# A nanobody against arsenate reductase

A glutamate on one of the target's helices was the most distinctive residue of this site: in the starting model, the nanobody's CDR2 and CDR3 loops both converged on it. The target was an arsenate reductase from Gammaproteobacteria. Every structure here came from computation, and any effect on binding is a prediction, not a measurement.

Target sequence: MNITIYHNPGCSKSRKTLELIESRGVRPRIVEYLENPPAPDTLLRLAEMLGVPLAGLLRTSEGDFRESAEPVPMDDGQALSKWLHDHPRVLQRPIVVNEDQARAVVGRPPENVLELLAT

Starting nanobody: QVQLVESGGGSVQAGGSLRLSCAASGRSFSDYAIAWFRQAPGKERENVAVILALSSSTYYAESVKGRFTISRDNAKNTVYLQMNSLKPEDTAVYYCAAKSANIGYPLVPSRYAYWGQGTQVTVSS

Backbone model:
Amino acid sequence: MNITIYHNPGCSKSRKTLELIESRGVRPRIVEYLENPPAPDTLLRLAEMLGVPLAGLLRTSEGDFRESAEPVPMDDGQALSKWLHDHPRVLQRPIVVNEDQARAVVGRPPENVLELLAT
Amino acid sequence: QVQLVESGGGSVQAGGSLRLSCAASGRSFSDYAIAWFRQAPGKERENVAVILALSSSTYYAESVKGRFTISRDNAKNTVYLQMNSLKPEDTAVYYCAAKSANIGYPLVPSRYAYWGQGTQVTVSS
Repeated sequence: MNITIYHNPGCSKSRKTLELIESRGVRPRIVEYLENPPAPDTLLRLAEMLGVPLAGLLRTSEGDFRESAEPVPMDDGQALSKWLHDHPRVLQRPIVVNEDQARAVVGRPPENVLELLAT
Repeated sequence: QVQLVESGGGSVQAGGSLRLSCAASGRSFSDYAIAWFRQAPGKERENVAVILALSSSTYYAESVKGRFTISRDNAKNTVYLQMNSLKPEDTAVYYCAAKSANIGYPLVPSRYAYWGQGTQVTVSS
């Protein structure tokens, strides 16, 4: 089973989600997205697999968003993906992908990930 | 609303190539993932290839990886399926289909709202 988790080890929901994946005997590919920000094209892929606009994956209470000197391009997915790549703290987490099924969930609550592992 | 018309089907010998085209009408073509599905007699319709709307990502059925290539030209509102090294088991009716980028599960046929009428591909041994 080809599972990828976009992980923040400082986030309790991200840690619990990873724990659930591993408890099912799965060894996911772990992307620590704060240290290795996903490419703009990857962010667009994640949004499409989740079935939401990319703007729906932003943590708008985050300081990088609230205090942005320039308007954040919320209505332009291509521009937003480049902005989010440069401001990875704003990305919602964890995002988990079943690469074989091209399906994704947000691990909020962490138990959402079990949906990907059952099929 | 999107309307889809397939073309490029036909008969070829095993080992041959064909290129299918899926021409779309509609102003929002770039907002749709486009997929090719196929159905052989007596079998369930299956996903062959998908090209996502918002990214450059593509997905292929295991049986066609390395032989088939999906591509899109948004300026021409067209998606192509280049089929190389064709085998008799590739014989089927090929359908193109469109799914809004705001709907997940791009490999699942029931998520596709718009379908072409299909084009026959026959590969003789």

Residues are numbered sequentially along each chain, without an antibody numbering scheme. The glutamate was target Glu48, which accepted hydrogen bonds from the backbone of binder Ala53 and Leu54. The rest of the CDR2 tip lay along target Asp41, Leu44 and Arg45, while CDR3 reached target Gln101, Ala102 and Arg103. Each round applied its replacements to the current lead, the best design up to that point, and was judged against it.

## CDR2 and the neighbouring contacts

Round 1 put tyrosine in place of Ala33, methionine in place of Leu54 and aspartate in place of Ser57, and the predicted effect was strongly negative. In the lead, binder Ala33 in CDR1 had only grazed target Glu48, Leu54 had rested against target Leu44 and Glu48, and Ser57 had lain against target Arg45. The variant could not be placed reliably on the target, so its new contacts were unknown. A bulky tyrosine might have crowded the area around Glu48, but no single replacement could be blamed.

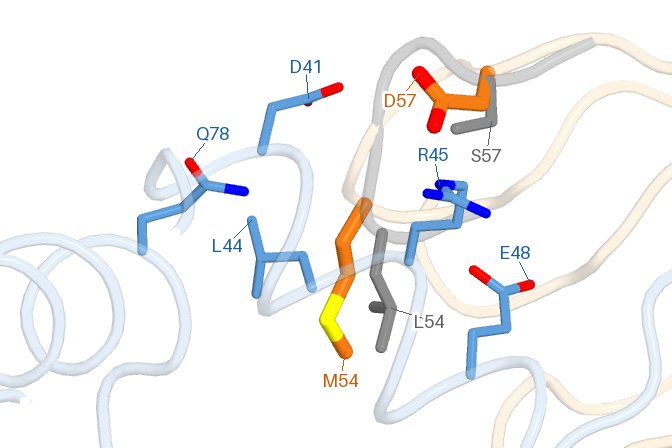
Methionine in place of Leu54 and aspartate in place of Ser57, laid onto the earlier pose near target Asp41, Leu44, Arg45 and Glu48, with old side chains gray, new ones orange and target residues blue. Dashes in these pictures mark polar contacts in a single prediction; some don't hold up in repeat predictions, and the text doesn't count them.

Round 2 combined isoleucine in place of Ser56, lysine in place of Tyr59 and leucine in place of Tyr105, with a negative predicted effect. Binder Ser56 had hydrogen-bonded to target Asp41 through both backbone and side chain, Tyr59 had touched target Ala102, and Tyr105 had hydrogen-bonded to target Arg103 and Glu115. No dependable pose emerged. Isoleucine and leucine have no side-chain hydrogen-bonding groups, so the loss of polar partners may have contributed.

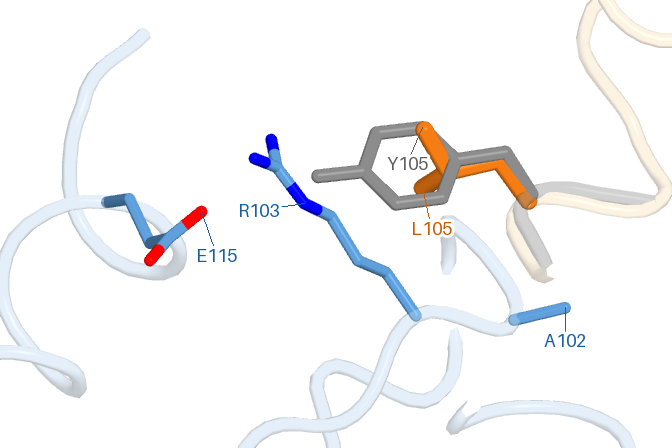
Leucine in place of Tyr105, with target Ala102, Arg103 and Glu115.

In round 3, valine in place of Leu54, glutamine in place of Tyr59 and isoleucine in place of Pro106 had a large negative predicted effect. The old side chains had all supplied packing, binder Leu54 on the target helix and Tyr59 and Pro106 on target Ala102. The variant's position on the target was uncertain. Valine has less reach than leucine, and removing a proline loosens a loop, but these possible costs could not be separated.

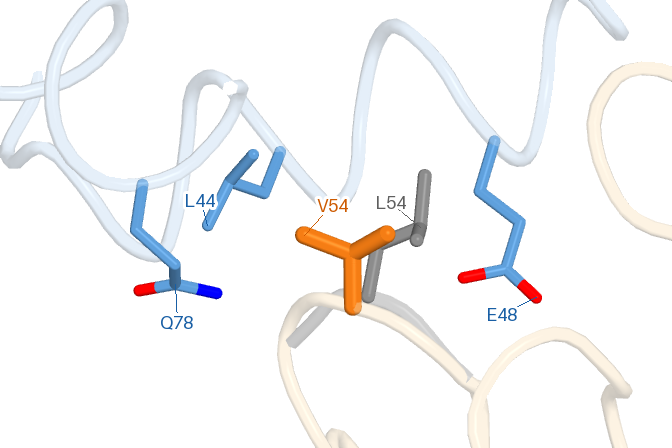
Valine in place of Leu54, laid onto the earlier pose beside target Leu44, Glu48 and Gln78.

Round 4 tested phenylalanine in place of Tyr59 alone, and the predicted effect was neutral. The new ring sat against target Ala102 as the old one had, and binder Leu52 picked up a contact with target Arg45. The tyrosine hydroxyl therefore seemed dispensable in this design. With no clear gain, the lead kept Tyr59.

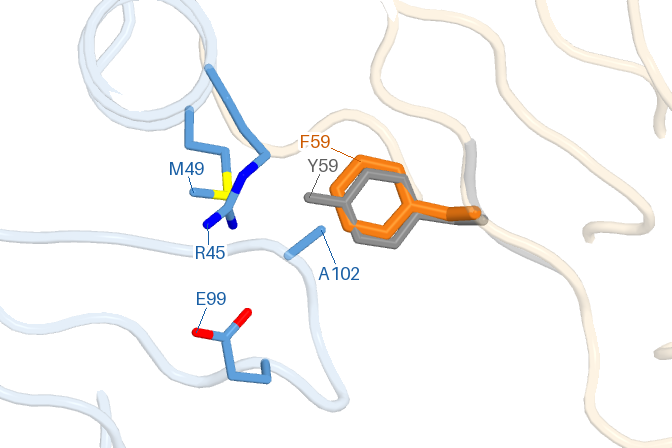
Phenylalanine in place of Tyr59, among target Arg45, Met49, Glu99 and Ala102.

For glutamate in place of Leu54, in round 5, the predicted effect was sharply negative. The leucine had covered target Leu44 and part of Glu48, and without it the model found no convincing pose. A carboxylate there would have faced a hydrophobic side chain and another negative charge, a likely reason for the loss. The methionine and valine variants had also fared poorly, though only alongside other changes.

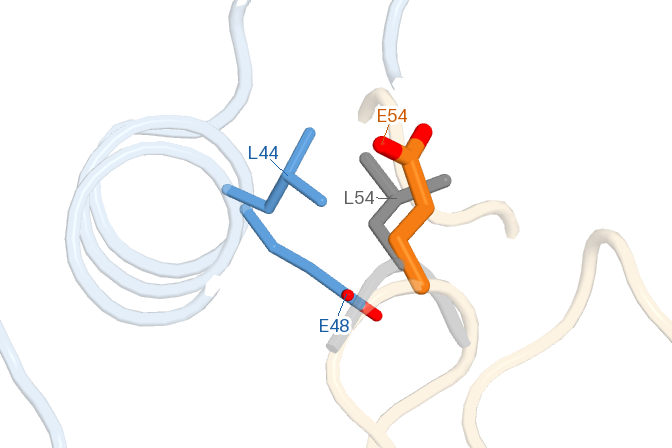
Glutamate in place of Leu54, next to target Leu44 and Glu48.

## CDR3 and the target strand

Round 6 introduced histidine in place of Tyr105, and its predicted effect was strongly negative. The binder's tyrosine had leaned on target Arg103 and hydrogen-bonded to it and to Glu115, whereas the histidine variant had no trustworthy pose. Histidine is also aromatic and polar, but it is shorter and presents its polar atoms differently. The contacts alone did not show why the penalty was so large.

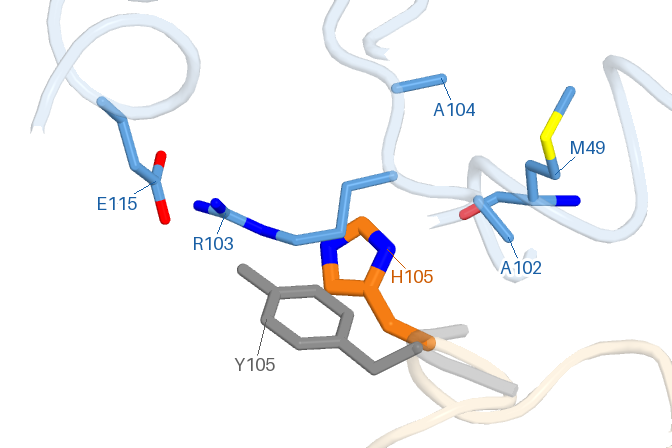
Histidine in place of Tyr105, with target Met49, Ala102, Arg103 and Glu115.

Round 7 brought together aspartate in place of Ser55, arginine in place of Lys99 and valine in place of Leu107, again with a large negative predicted effect. Binder Ser55 had nestled among target Asp41, Leu44 and Arg45, Lys99 had been at the fringe of target Glu48, and Leu107 had covered target Gln101 and Ala102. The complex could not be modelled with confidence. Repulsion between the new aspartate and target Asp41 was one possible cause, and the shorter reach of valine another.

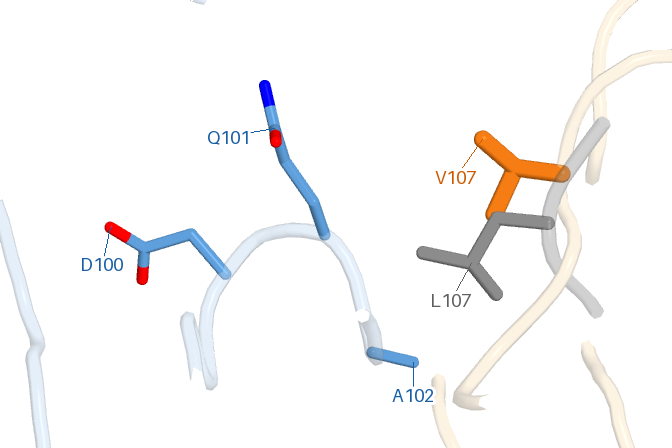
Valine in place of Leu107, laid onto the earlier pose near target Asp100, Gln101 and Ala102.

## CDR3 and the loop after the helix

Valine in place of Ile103 had a positive predicted effect in round 8. The binder's isoleucine had brushed target Glu48 and Gly51, and the valine brushed only Gly51. No new contact explained the gain, although a slightly smaller branched side chain may have let CDR3 settle more comfortably. This variant became the current lead, and Val103 was carried forward.

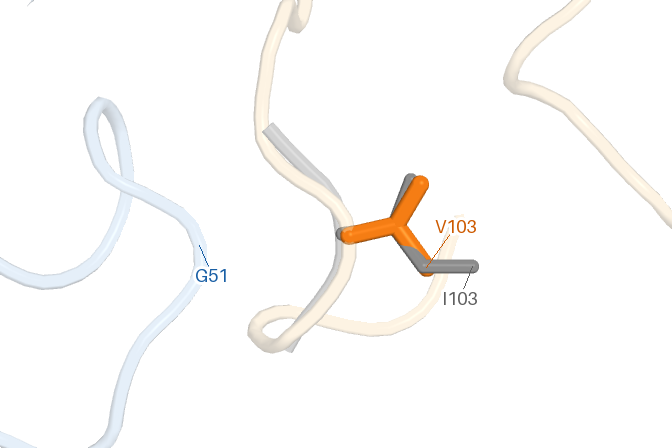
Valine in place of Ile103, beside target Gly51.

In round 9, the predicted effect of glycine in place of Asn102 was heavily negative. The asparagine had made only light contact with target Gly51, Val52 and Pro53, yet the glycine variant had no reliable pose. Such faint contacts hardly accounted for the result. Glycine allows many more backbone conformations, so the binder loop may have become too flexible.

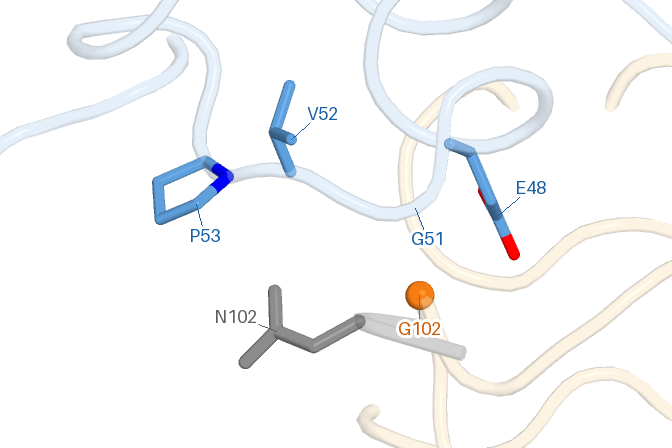
Glycine in place of Asn102, with target Glu48, Gly51, Val52 and Pro53.

Round 10 tried threonine in place of Asn102, and the predicted effect was negligible. Threonine still skimmed target Gly51 and Val52, though it no longer reached Pro53. Together with the glycine result, this suggested that the position benefited from a side chain but did not need asparagine's amide. The current lead retained Asn102.

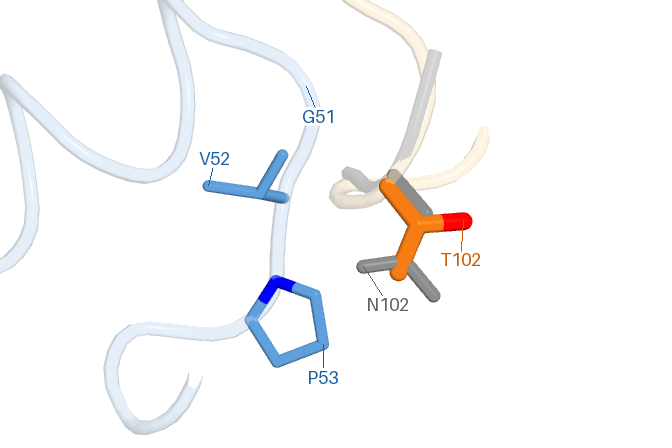
Threonine in place of Asn102, facing target Gly51, Val52 and Pro53.

## Across both binder loops

Round 11 joined valine in place of Ser55, serine in place of Asn102 and glutamate in place of Pro106, and the predicted effect was markedly negative. Binder Ser55 had fitted against the target helix, Asn102 had skirted the loop after it, and Pro106 had rested on target Ala102. The new arrangement was too uncertain to read. A branched valine might have crowded the helix, and glutamate exchanged a rigid nonpolar ring for a flexible charge, but neither was tested alone.

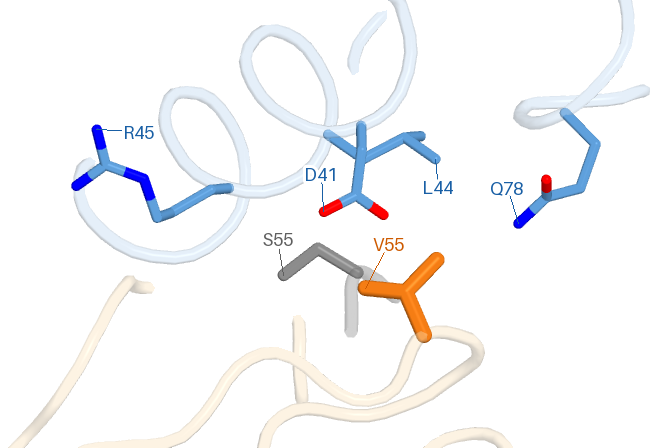
Valine in place of Ser55, laid onto the earlier pose among target Asp41, Leu44, Arg45 and Gln78.

With valine in place of Leu52, serine in place of Ala53 and tyrosine in place of Asn102, round 12 gave a strongly negative predicted effect. Binder Leu52 had pressed against target Glu48, the backbone of Ala53 had hydrogen-bonded to it, and Asn102 had lightly touched the target loop. No credible pose was found. Changing adjacent CDR2 residues could have disturbed the hold on Glu48, and the tyrosine's own contribution could not be judged.

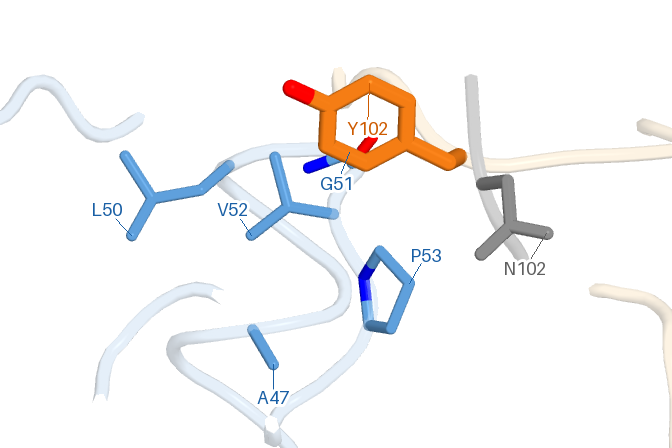
Tyrosine in place of Asn102, laid onto the earlier pose near target Leu50, Gly51, Val52 and Pro53.

## CDR3 between the strand and the helix end

Round 13 placed glycine in place of Tyr105, and the predicted effect was neutral. In the current lead, the tyrosine had packed against and hydrogen-bonded to target Arg103, while glycine merely grazed target Met49. Those tyrosine contacts thus appeared nonessential. Why glycine was tolerated when histidine was not remained unexplained, although histidine had been tested before Val103 entered the binder. The lead stayed as it was.

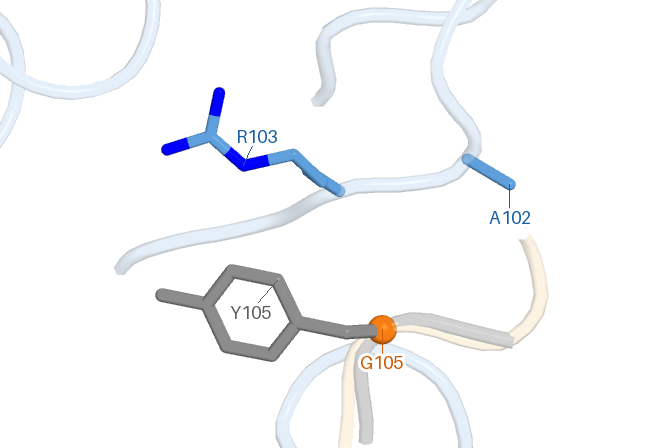
Glycine in place of Tyr105, with target Ala102 and Arg103.

The predicted effect of arginine in place of Tyr105, in round 14, was positive. Arginine kept the packing against target Arg103, gave up the hydrogen bond to it, and formed a backbone-to-backbone hydrogen bond with target Met49. Elsewhere, binder Leu54 lost its packing on target Glu48. Neighbouring positive charges would normally be a cost, but arginines can stack, and the packing and new backbone bond may have outweighed the repulsion. The variant became the current lead, with Arg105 carried forward.

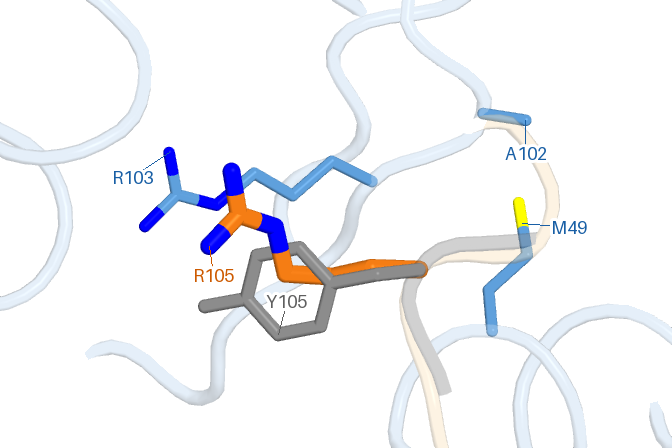
Arginine in place of Tyr105, near target Met49, Ala102 and Arg103.

Round 15 used aspartate in place of Ser56, glutamine in place of Arg105 and glycine in place of Leu107, for a large negative predicted effect. Binder Gln105 kept the backbone bond to target Met49 and bonded to the backbone of target Ala104, but no longer lay against Arg103. Gly107 traded leucine's packing for a backbone bond with target Ala102. Binder Tyr59 gained contacts with target Arg45 and Met49, and Leu54 regained its packing on Glu48.

CDR2 also lost ground. Binder Asp56 held no stable contact where serine had bonded to target Asp41, Ser55 came away from Asp41, and Leu54 lost a backbone bond to target Gln78. Repulsion between the aspartates plausibly lifted this end of the loop, though the lost CDR3 packing could also have mattered. Either way, the new contacts did not compensate.

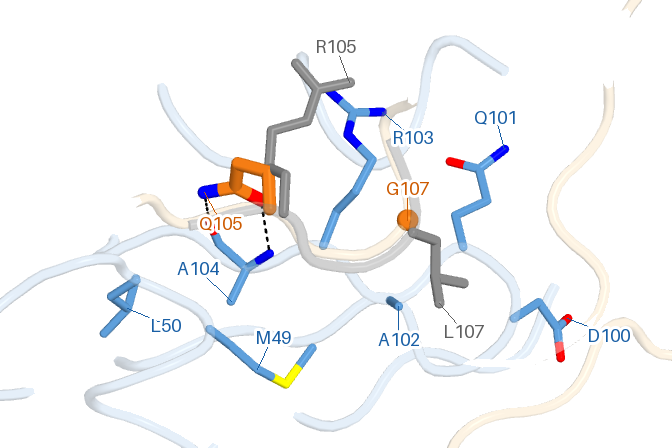
Glutamine in place of Arg105 and glycine in place of Leu107, with target Met49, Gln101, Ala102, Arg103 and Ala104.

In round 16, proline in place of Ala101, tyrosine in place of Asn102 and proline in place of Gly104 had a strongly positive predicted effect. Binder Pro101 kept alanine's contact with target Glu48. Tyr102 packed against target Val52 and Pro53, and Pro104 against target Leu50 and Gly51, where the old residues had made only glancing contact. Binder Leu54 recovered its packing on Glu48, while Arg105 lost its backbone bond to Met49, suggesting that bond was not essential.

The prolines probably stiffened CDR3 while the new rings covered a largely nonpolar patch, but the credit belonged to the set. Tyr102 had also appeared in the poor variant of round 12, so its value could not be read apart from its companions. All three replacements were carried forward.

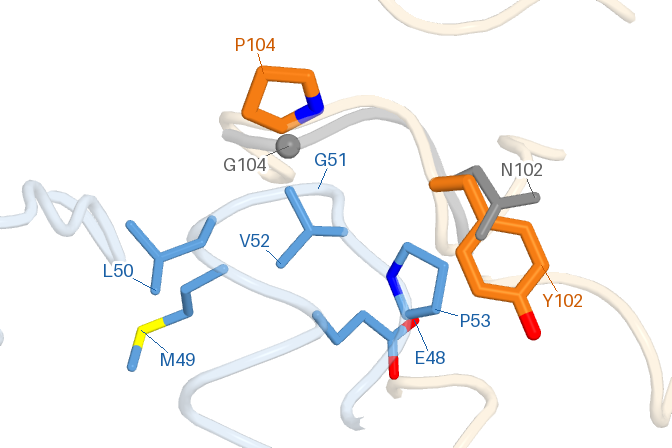
Proline in place of Gly104 and tyrosine in place of Asn102, along target Leu50, Gly51, Val52 and Pro53.

## The resulting nanobody

The round 16 variant was the best design overall, with a confidently modelled interface and a large positive predicted effect relative to the start. It differed only in CDR3, at Pro101, Tyr102, Val103, Pro104 and Arg105.

Final nanobody: QVQLVESGGGSVQAGGSLRLSCAASGRSFSDYAIAWFRQAPGKERENVAVILALSSSTYYAESVKGRFTISRDNAKNTVYLQMNSLKPEDTAVYYCAAKSPYVPRPLVPSRYAYWGQGTQVTVSS

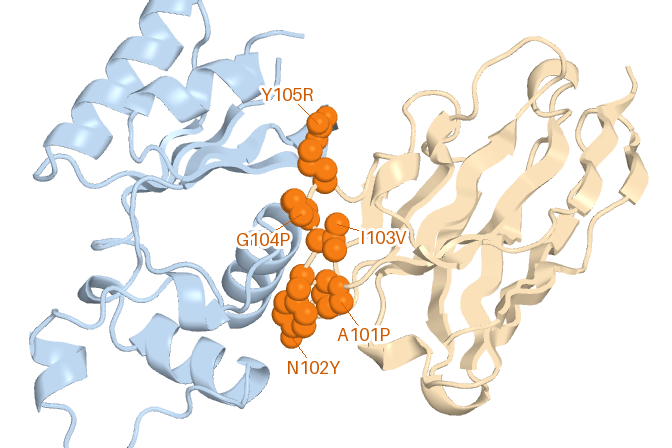
The whole final complex, with the target pale blue, the binder pale orange and side chains that differ from the start as orange spheres.

## What this target wants from a binder

On the helix, the predictions favored the original CDR2. The binder's Ala53 and Leu54 backbone bonded to target Glu48, with Leu52 alongside and the hydrophobic Leu54 side chain on target Leu44. Small serines at binder positions 55 to 57 fitted along target Asp41 and Arg45, with Ser56 supplying hydrogen bonds to Asp41. Acidic residues here were best avoided, most clearly at position 54, since those at 55 to 57 appeared only in combinations.

Near the target strand, the favored designs kept an aromatic ring at binder position 59, with Pro106 and Leu107 covering target Ala102 and Gln101. Position 105 followed no simple rule: arginine was preferred despite nearby target Arg103, glycine was tolerated and histidine was disfavored.

Over target Leu50 to Pro53, the predictions favored a proline-rich CDR3 with real nonpolar packing, provided by Pro101, Tyr102 and Pro104 as a set. They preferred valine to isoleucine at binder position 103 and warned against glycine at position 102.